# Shaping a nanobody against MsrB

How can a binder cover a small nonpolar patch while satisfying the charged side chains and exposed backbone around it? That is the problem posed by this site on peptide methionine sulfoxide reductase MsrB from the Bacteroidota/Chlorobiota group. Every structure here is modelled, and every effect on binding is a computed judgment of the interface, not a measurement.

Target sequence: MQTWNDVIRLANHGSPAPDKRVEKTDAEWRAQLTPEQYHVTREHGTERAFTGEYCEAHEAGLYACVCCGTPLYDSRTKFESGTGWPSFTQPVDESAIRYKKDTSYGMTRVEVLCNVCDAHQGHVFPDGPPPGGLRLCINSASVKLVSETQKA

Starting nanobody: EVQLVESGGGLVQPGRSLTLSCAASGFKFRYYGMGWYRQAPGKQRELVAAILLESTNYADSVKGRFTISRDNAKNSIYLQMNSLRPEDTALYYCAKLLGVFDDYDDDDDNTYWGQGTQVTVSS

Backbone model:
Amino acid sequence: MQTWNDVIRLANHGSPAPDKRVEKTDAEWRAQLTPEQYHVTREHGTERAFTGEYCEAHEAGLYACVCCGTPLYDSRTKFESGTGWPSFTQPVDESAIRYKKDTSYGMTRVEVLCNVCDAHQGHVFPDGPPPGGLRLCINSASVKLVSETQKA
Amino acid sequence: EVQLVESGGGLVQPGRSLTLSCAASGFKFRYYGMGWYRQAPGKQRELVAAILLESTNYADSVKGRFTISRDNAKNSIYLQMNSLRPEDTALYYCAKLLGVFDDYDDDDDNTYWGQGTQVTVSS
């Protein structure tokens, strides 16, 4: 279980190497992503609060990187934060995401990225629920839910 | 360090059954798709079966004969192979799948294959 101290350590020293990197050109990403997905994931954009597909989603499953398909978040760690963005308490794996200090807008935040393809995901904050205290504040446009399969 | 160890291969007569096993370590097993691939001599490696969460996918040539399953408590996947044919002769590899969107027919290749277990179907 990651804590805020782990996030800061990983942001300063790097996350474990991913099993594989996925690198594509800007043209290749534009061809596979919608304009909004591209803006959020490749241009570090932020979707408007309360507008994202998964803001109020409750379906069971895995949230995968919309760019490369890497599993990033388990729906069981999703919680209602009241912020207007989908929020998670933990990534699925220490190597699934990485952290980068972000000094945009005159403040320091910690950016969350897909560790496999560098897609911007959102930011992480220390104001989440116990025991880890983390709030991974994630753009809906940066993920795709893979729902659990129903019985036939 | 992802490790995948296959077992259960052997020589069997046509029409018989085998069960392959793969023990996985080095990653959070339950969150990743897993698959069985096979490579016959002189041919490219091909998908046999894949499993992610409760969803399964099979090559057309093995549908109805092979069944993939997983046990998250044992970090293992299995391939039950029934009604074996000589055309099923191949080196069978366990694989950790990279992403959830792909059709699983790729070669991606290089990081997370086991050493393979040989299945030979011959009279």

Numbering runs sequentially along each chain, not by an antibody scheme. At the start, binder Tyr31, Tyr32, Val100 and Phe101 cover a surface that includes target Leu62, Ala64, Gly69 and Pro71. Binder Arg30 and Lys96 form salt bridges with target Asp74 and Asp19, respectively. Each mutant is made from, and compared with, the working design, meaning the best so far.

## Phenylalanine 29 to valine

What does a smaller side chain do at this CDR1 position?

Prediction: The replacement is computed to be strongly unfavorable and is dropped. Binder Phe29 has no steady target contact, yet the mutant cannot be placed reliably. The ring may support the loop's fold from within.

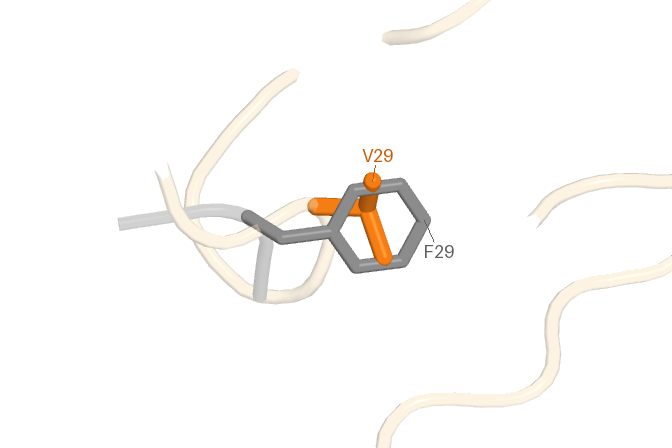
Phenylalanine 29 to valine, with the old side chain gray and the new orange; target residues, blue in close-ups, are too distant to appear. Each close-up shows one of several predicted models, with close polar atoms joined by dashes; some don't hold up in repeat predictions, and the text doesn't count them.

## Tyrosine 32 to arginine

How does a cation compare with this CDR1 ring?

Prediction: The mutant comes out far behind, so tyrosine stays. Binder Tyr32 rests against target Pro71 and hydrogen-bonds to target Asp93, whereas arginine leaves the binding pose uncertain. A flat ring probably suits the proline better than a flexible, charged chain.

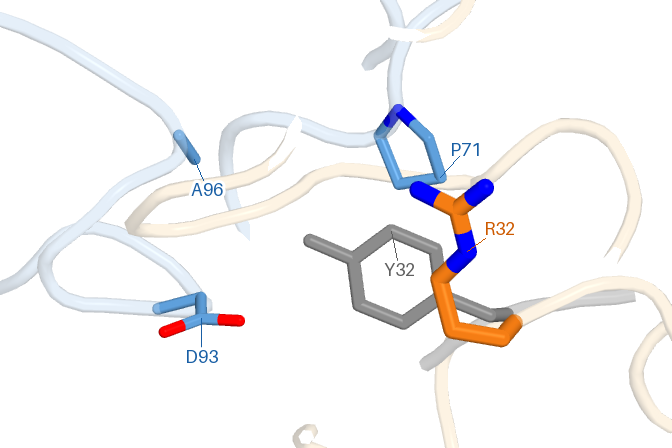
Tyrosine 32 to arginine, with target Pro71, Asp93 and Ala96.

## Serine 55 to glutamate

What follows from adding negative charge to CDR2?

Prediction: Glutamate is expected to reduce affinity and is not kept. Binder Ser55 has no lasting target partner, and the mutant has no dependable pose, so contacts do not explain the loss.

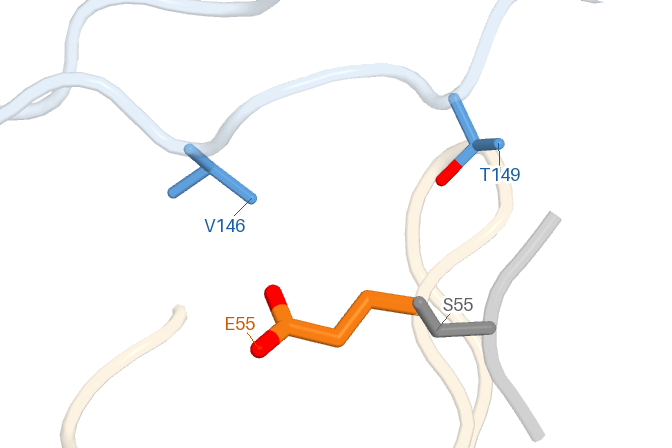
Serine 55 to glutamate, with target Val146 and Thr149.

## Asparagine 110 to tyrosine

How does an aromatic residue fare late in CDR3?

Prediction: The computed effect is positive, and this becomes the working design. Binder Asn110 has no steady contact, but Tyr110 hydrogen-bonds through its backbone to target Lys20, and binder Thr111 now meets target Asp19. Since the bond uses the main chain, tyrosine may act by repositioning the loop.

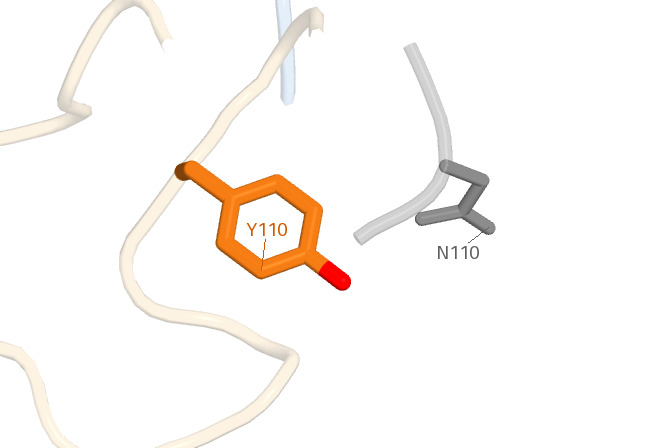
Asparagine 110 to tyrosine, with no target residue near enough to draw.

## Leucine 98 to isoleucine

Does the position of a branch matter in this CDR3 side chain?

Prediction: Isoleucine is computed to be unfavorable, and leucine remains. The new residue keeps leucine's contact with target Lys20 and adds Val22, but binder Val100 loses its backbone hydrogen bond to target Gly69. That bond may be worth more than the added packing.

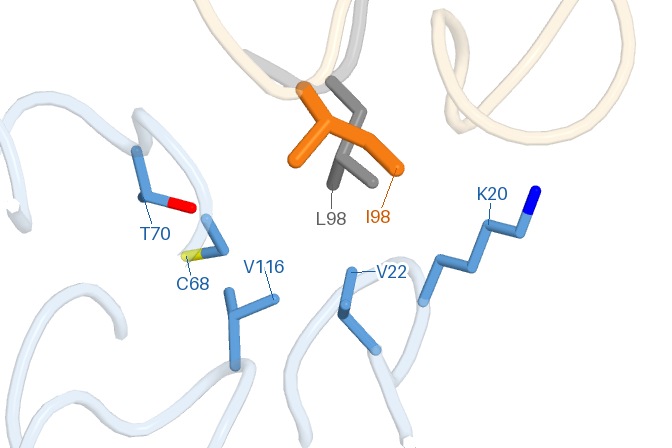
Leucine 98 to isoleucine, with target Lys20, Val22, Cys68, Thr70 and Val116.

## Leucine 53 to lysine and leucine 98 to asparagine

What happens when leucines in CDR2 and CDR3 turn polar?

Prediction: The pair is expected to reduce affinity sharply and is discarded. Binder Leu53 lies against target Leu62 and Glu148, and binder Leu98 against target Lys20; the mutant has no trustworthy placement. Lost nonpolar packing is a plausible cause, though neither replacement can be blamed alone.

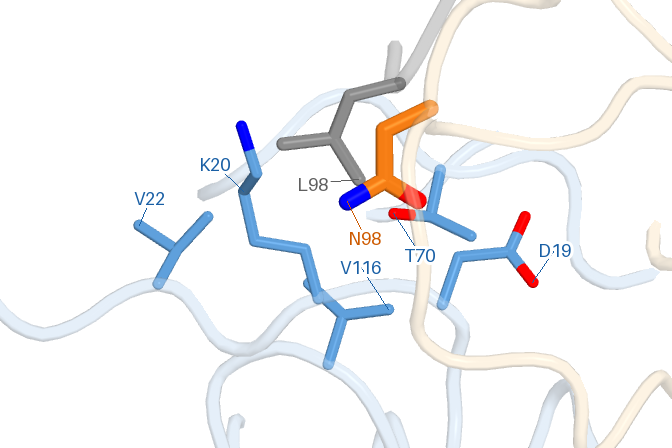
Leucine 98 to asparagine, with target Asp19, Lys20, Val22, Thr70 and Val116.

## Glycine 33 to arginine and glycine 99 to serine

What comes of giving side chains to glycines in CDR1 and CDR3?

Prediction: The mutant comes out far ahead and becomes the working design. Binder position 33 has no steady target contact before or after. Binder Gly99 only grazes target Cys68, Gly69 and Thr70, while Ser99 settles against Gly69.

Binder Val2, Tyr31 and Leu52 gain contacts with target Asp19, Pro71 and Val146, respectively. Binder Tyr32 loses its hydrogen bond to target Asp93, and binder Leu53 and Val100 lose packing against target Leu62 and Gly69. Replacing flexible glycines may steady the loops, but the credit belongs to the pair.

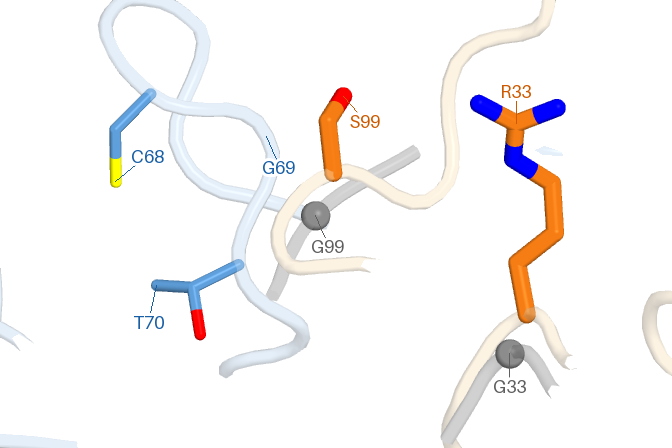
Glycine 99 to serine and glycine 33 to arginine, with target Cys68, Gly69 and Thr70.

## Asparagine 57 to threonine and leucine 98 to isoleucine

How do beta-branched residues in CDR2 and CDR3 fare together?

Prediction: The computed effect is neutral, and neither is adopted. Binder position 57 remains without a steady partner, while Ile98 adds target Lys20 to leucine's contact with Val22. Binder Tyr32 regains its bond to target Asp93, but binder Val2 and Tyr112 lose packing against target Asp19 and Lys20, perhaps cancelling the gains.

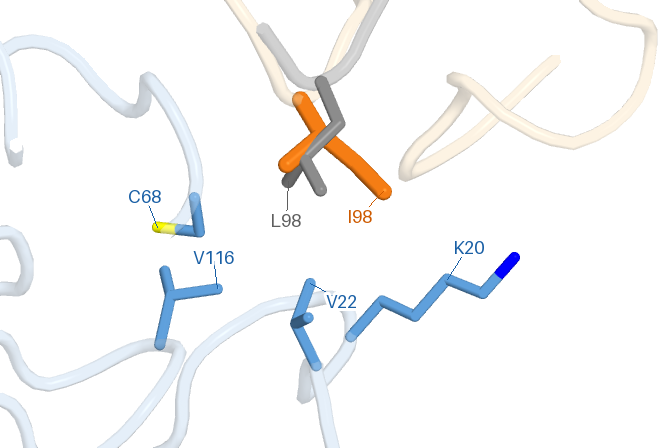
Leucine 98 to isoleucine, with target Lys20, Val22, Cys68 and Val116.

## Glutamate 54 to leucine and leucine 98 to isoleucine

What if the isoleucine accompanies removal of a CDR2 charge?

Prediction: Expected affinity holds level, and the working design stands. Binder Glu54 skims target Lys151, whereas Leu54 lies against target Gln150. Binder Ile98 again adds target Lys20, and the bond to target Asp93 returns. Against this, binder Val2 leaves target Asp19, and binder Tyr112 loses its hydrogen bond to that residue's backbone and its packing against target Lys20.

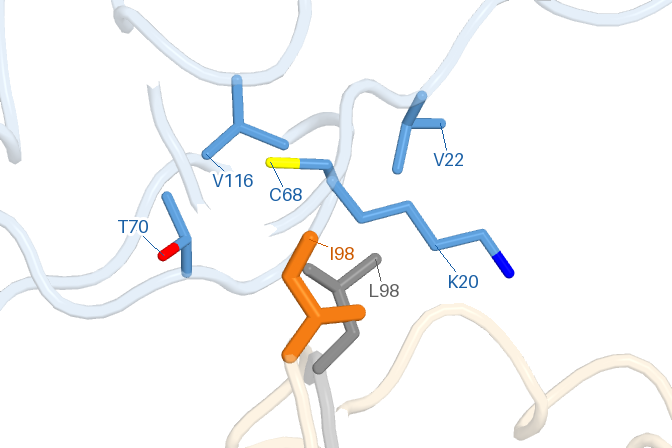
Leucine 98 to isoleucine, with target Lys20, Val22, Cys68, Thr70 and Val116.

## Valine 100 to tryptophan

What does a much larger hydrophobic group do here in CDR3?

Prediction: The computed effect is strongly negative, so valine stays. Binder Val100 touches target Pro71 and makes a backbone-to-backbone hydrogen bond with target Gly69. Tryptophan loses both interactions while spreading over target Ala64, Gly69, Lys144 and Val146. Among other shifts, binder Tyr31 leaves target Pro71 and binder Phe101 leaves target Val146. The bulk probably disrupts a close fit that new packing cannot replace.

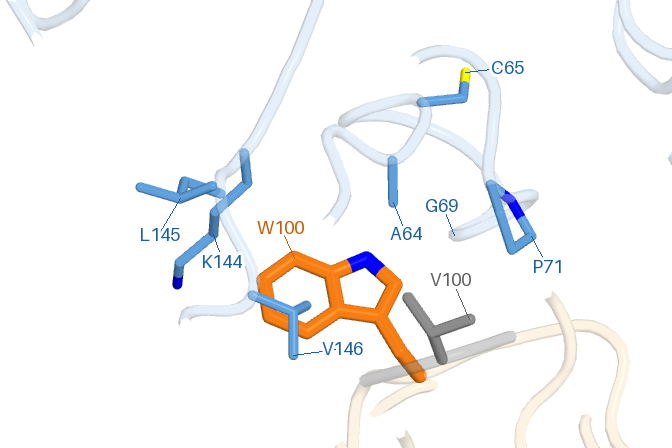
Valine 100 to tryptophan, with target residues including Ala64, Gly69, Pro71, Lys144 and Val146.

## Leucine 98 to isoleucine, beside Ser99

How does this replacement behave alone in the present working design?

Prediction: It comes out about even and is not retained. Binder Ile98 reaches target Lys20 as well as Val22, the bond to target Asp93 returns, and binder residues 109 to 112 exchange contacts. This time the backbone bond to target Gly69 survives, which may explain why the earlier penalty disappears.

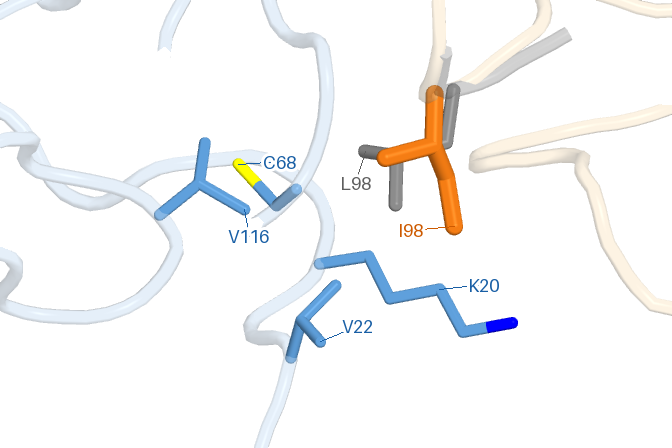
Leucine 98 to isoleucine, with target Lys20, Val22, Cys68 and Val116.

## Threonine 111 to isoleucine

Does this CDR3 hydroxyl matter?

Prediction: Computed binding is essentially unchanged, and threonine stays. Either residue only brushes target Lys20, so the added hydrocarbon seems to have little to cover.

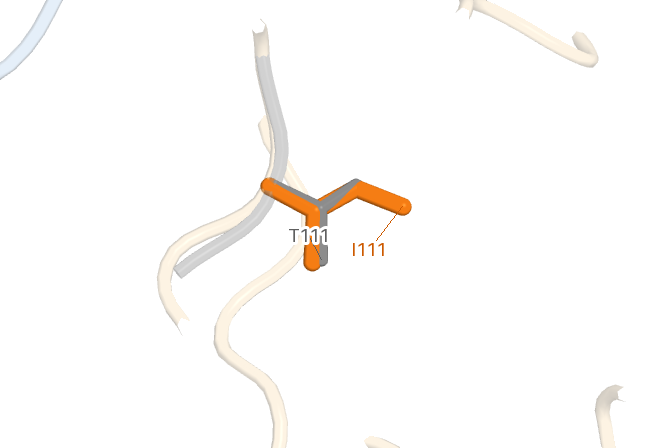
Threonine 111 to isoleucine, with no target residue near enough to draw.

## Glycine 26 to lysine and serine 99 to tryptophan

What results from a charge in CDR1 and a large ring in CDR3?

Prediction: The mutant falls behind and is set aside. Binder position 26 has no steady contact in either form. Binder Trp99 adds target Cys68 to serine's contact with Gly69, and binder Asp103 gains a salt bridge to target Lys144. These gains do not explain the decline; either replacement could strain its loop.

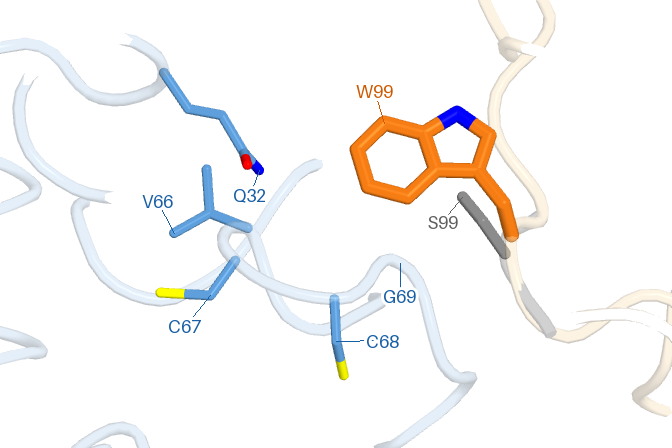
Serine 99 to tryptophan, with target Gln32, Val66, Cys67, Cys68 and Gly69.

## Tyrosine 32 to threonine and tyrosine 104 to isoleucine

How do branched side chains compare with these CDR1 and CDR3 rings?

Prediction: The pair is computed to be unfavorable, and both tyrosines stay. Binder Tyr32 covers target Pro71 and binder Tyr104 meets target Cys68, while neither successor holds a contact. Binder Leu52 gains target Leu62, and binder Val2 loses target Asp19. Lost ring packing may be responsible, though this mutant cannot separate the positions.

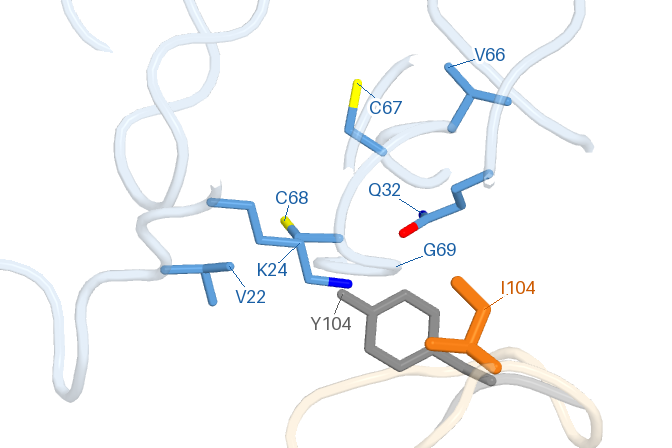
Tyrosine 104 to isoleucine, with target residues including Val22, Lys24 and Cys68.

## Glutamate 54 to leucine and asparagine 57 to threonine

What do these CDR2 replacements do together?

Prediction: No appreciable change in affinity is expected, and neither is kept. Binder position 54 trades a glancing contact with target Lys151 for equally faint ones with Glu148 and Gln150, and binder position 57 stays unengaged. Both appear peripheral.

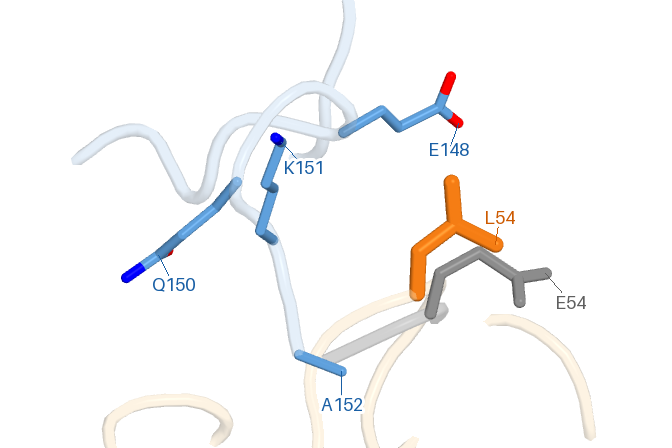
Glutamate 54 to leucine, with target Glu148, Gln150, Lys151 and Ala152.

## Tyrosine 104 to methionine

How does a flexible thioether compare with this CDR3 ring?

Prediction: The two come out level, so tyrosine remains. Methionine preserves the contact with target Cys68, suggesting that aromatic character is unnecessary here.

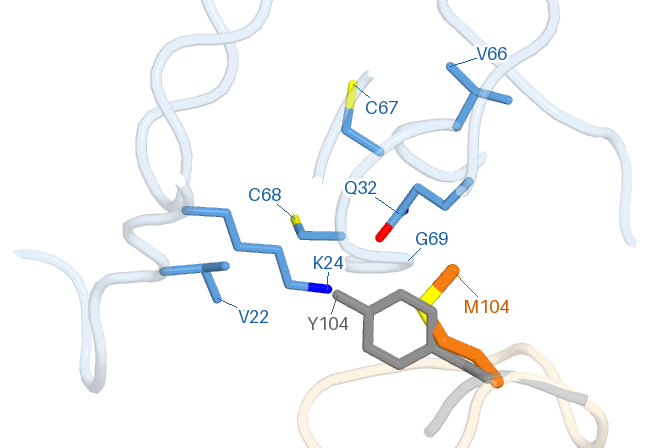
Tyrosine 104 to methionine, with target residues including Val22, Lys24 and Cys68.

## Phenylalanine 27 to leucine and tyrosine 31 to tryptophan

What happens when one CDR1 aromatic shrinks and another grows?

Prediction: The computed effect is negligible, and the working design is unchanged. Binder position 27 loses a faint contact with target Asp19. Binder Trp31 still covers target Leu62, Asp74 and Val92, but lacks tyrosine's Pro71 contact and Asp74 hydrogen bond. Binder Ser55 and Asn57 gain hydrogen bonds to the backbone of target Glu148 and Ala152, possibly offsetting this and the packing lost by binder Leu52, Val100 and Phe101.

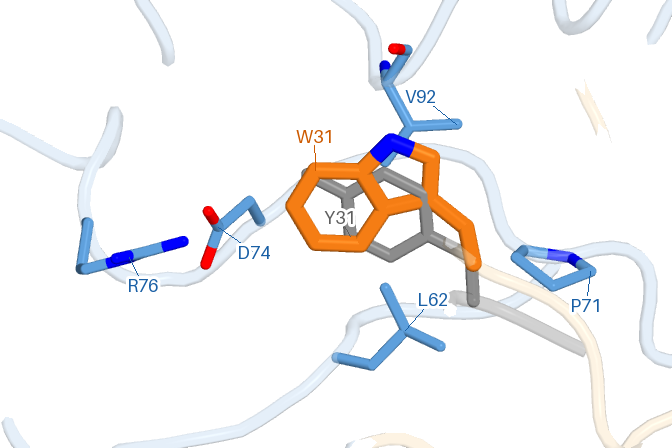
Tyrosine 31 to tryptophan, with target Leu62, Pro71, Asp74, Arg76 and Val92.

## Tyrosine 104 to glycine

What if this CDR3 side chain is removed entirely?

Prediction: Modelled binding stays about the same, and glycine is not adopted. The contact with target Cys68 vanishes without evident cost. By inference, the earlier loss on replacing both tyrosines owes more to binder position 32.

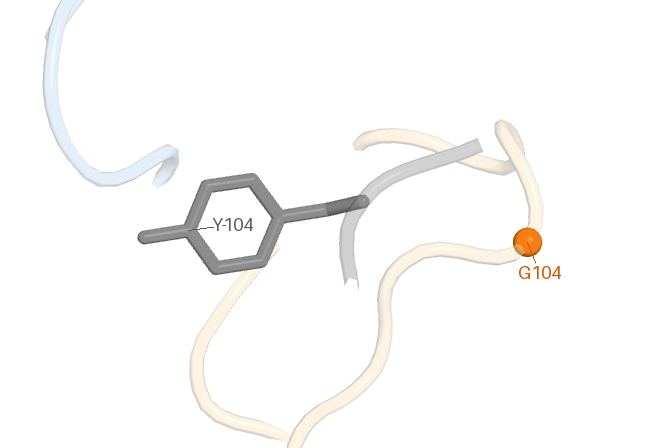
Tyrosine 104 to glycine, with no target residue near enough to draw.

## What this target wants from a binder

The best design carries asparagine 110 to tyrosine, glycine 33 to arginine and glycine 99 to serine. It comes out far ahead of the start in the prediction, with a confidently modelled interface.

Final sequence: EVQLVESGGGLVQPGRSLTLSCAASGFKFRYYRMGWYRQAPGKQRELVAAILLESTNYADSVKGRFTISRDNAKNSIYLQMNSLRPEDTALYYCAKLLSVFDDYDDDDDYTYWGQGTQVTVSS

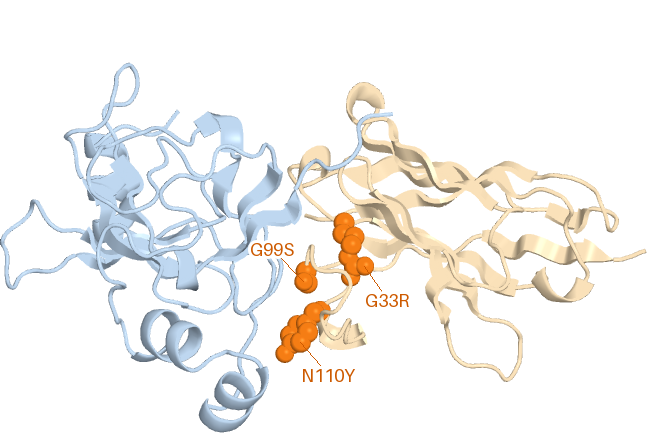
The final complex, with the target pale blue, the binder pale orange and side chains that differ from the start as orange spheres.

In CDR1, the predictions favor aromatic rings at binder positions 31 and 32, covering target Leu62, Pro71 and Val92. In CDR3, they favor leucine or isoleucine at 98 beside target Val22, serine at 99 together with Arg33 in CDR1, and compact Val100 with its backbone bonded to target Gly69. Tyrosine is preferred to asparagine at 110.

Binder Phe101, over target Ala64 and Val146, and the salt bridges from binder Arg30 and Lys96 to target Asp74 and Asp19 complete the modelled core, though none is tested by replacement. Binder positions 54, 57, 104 and 111 appear tolerant.

The predictions argue against tryptophan at binder position 100, shrinking Phe29, removing the Tyr32 ring and glutamate at 55. They also disfavor making positions 53 and 98 polar together, or pairing Lys26 with Trp99. Overall, they favor a close backbone fit over simply adding contacts.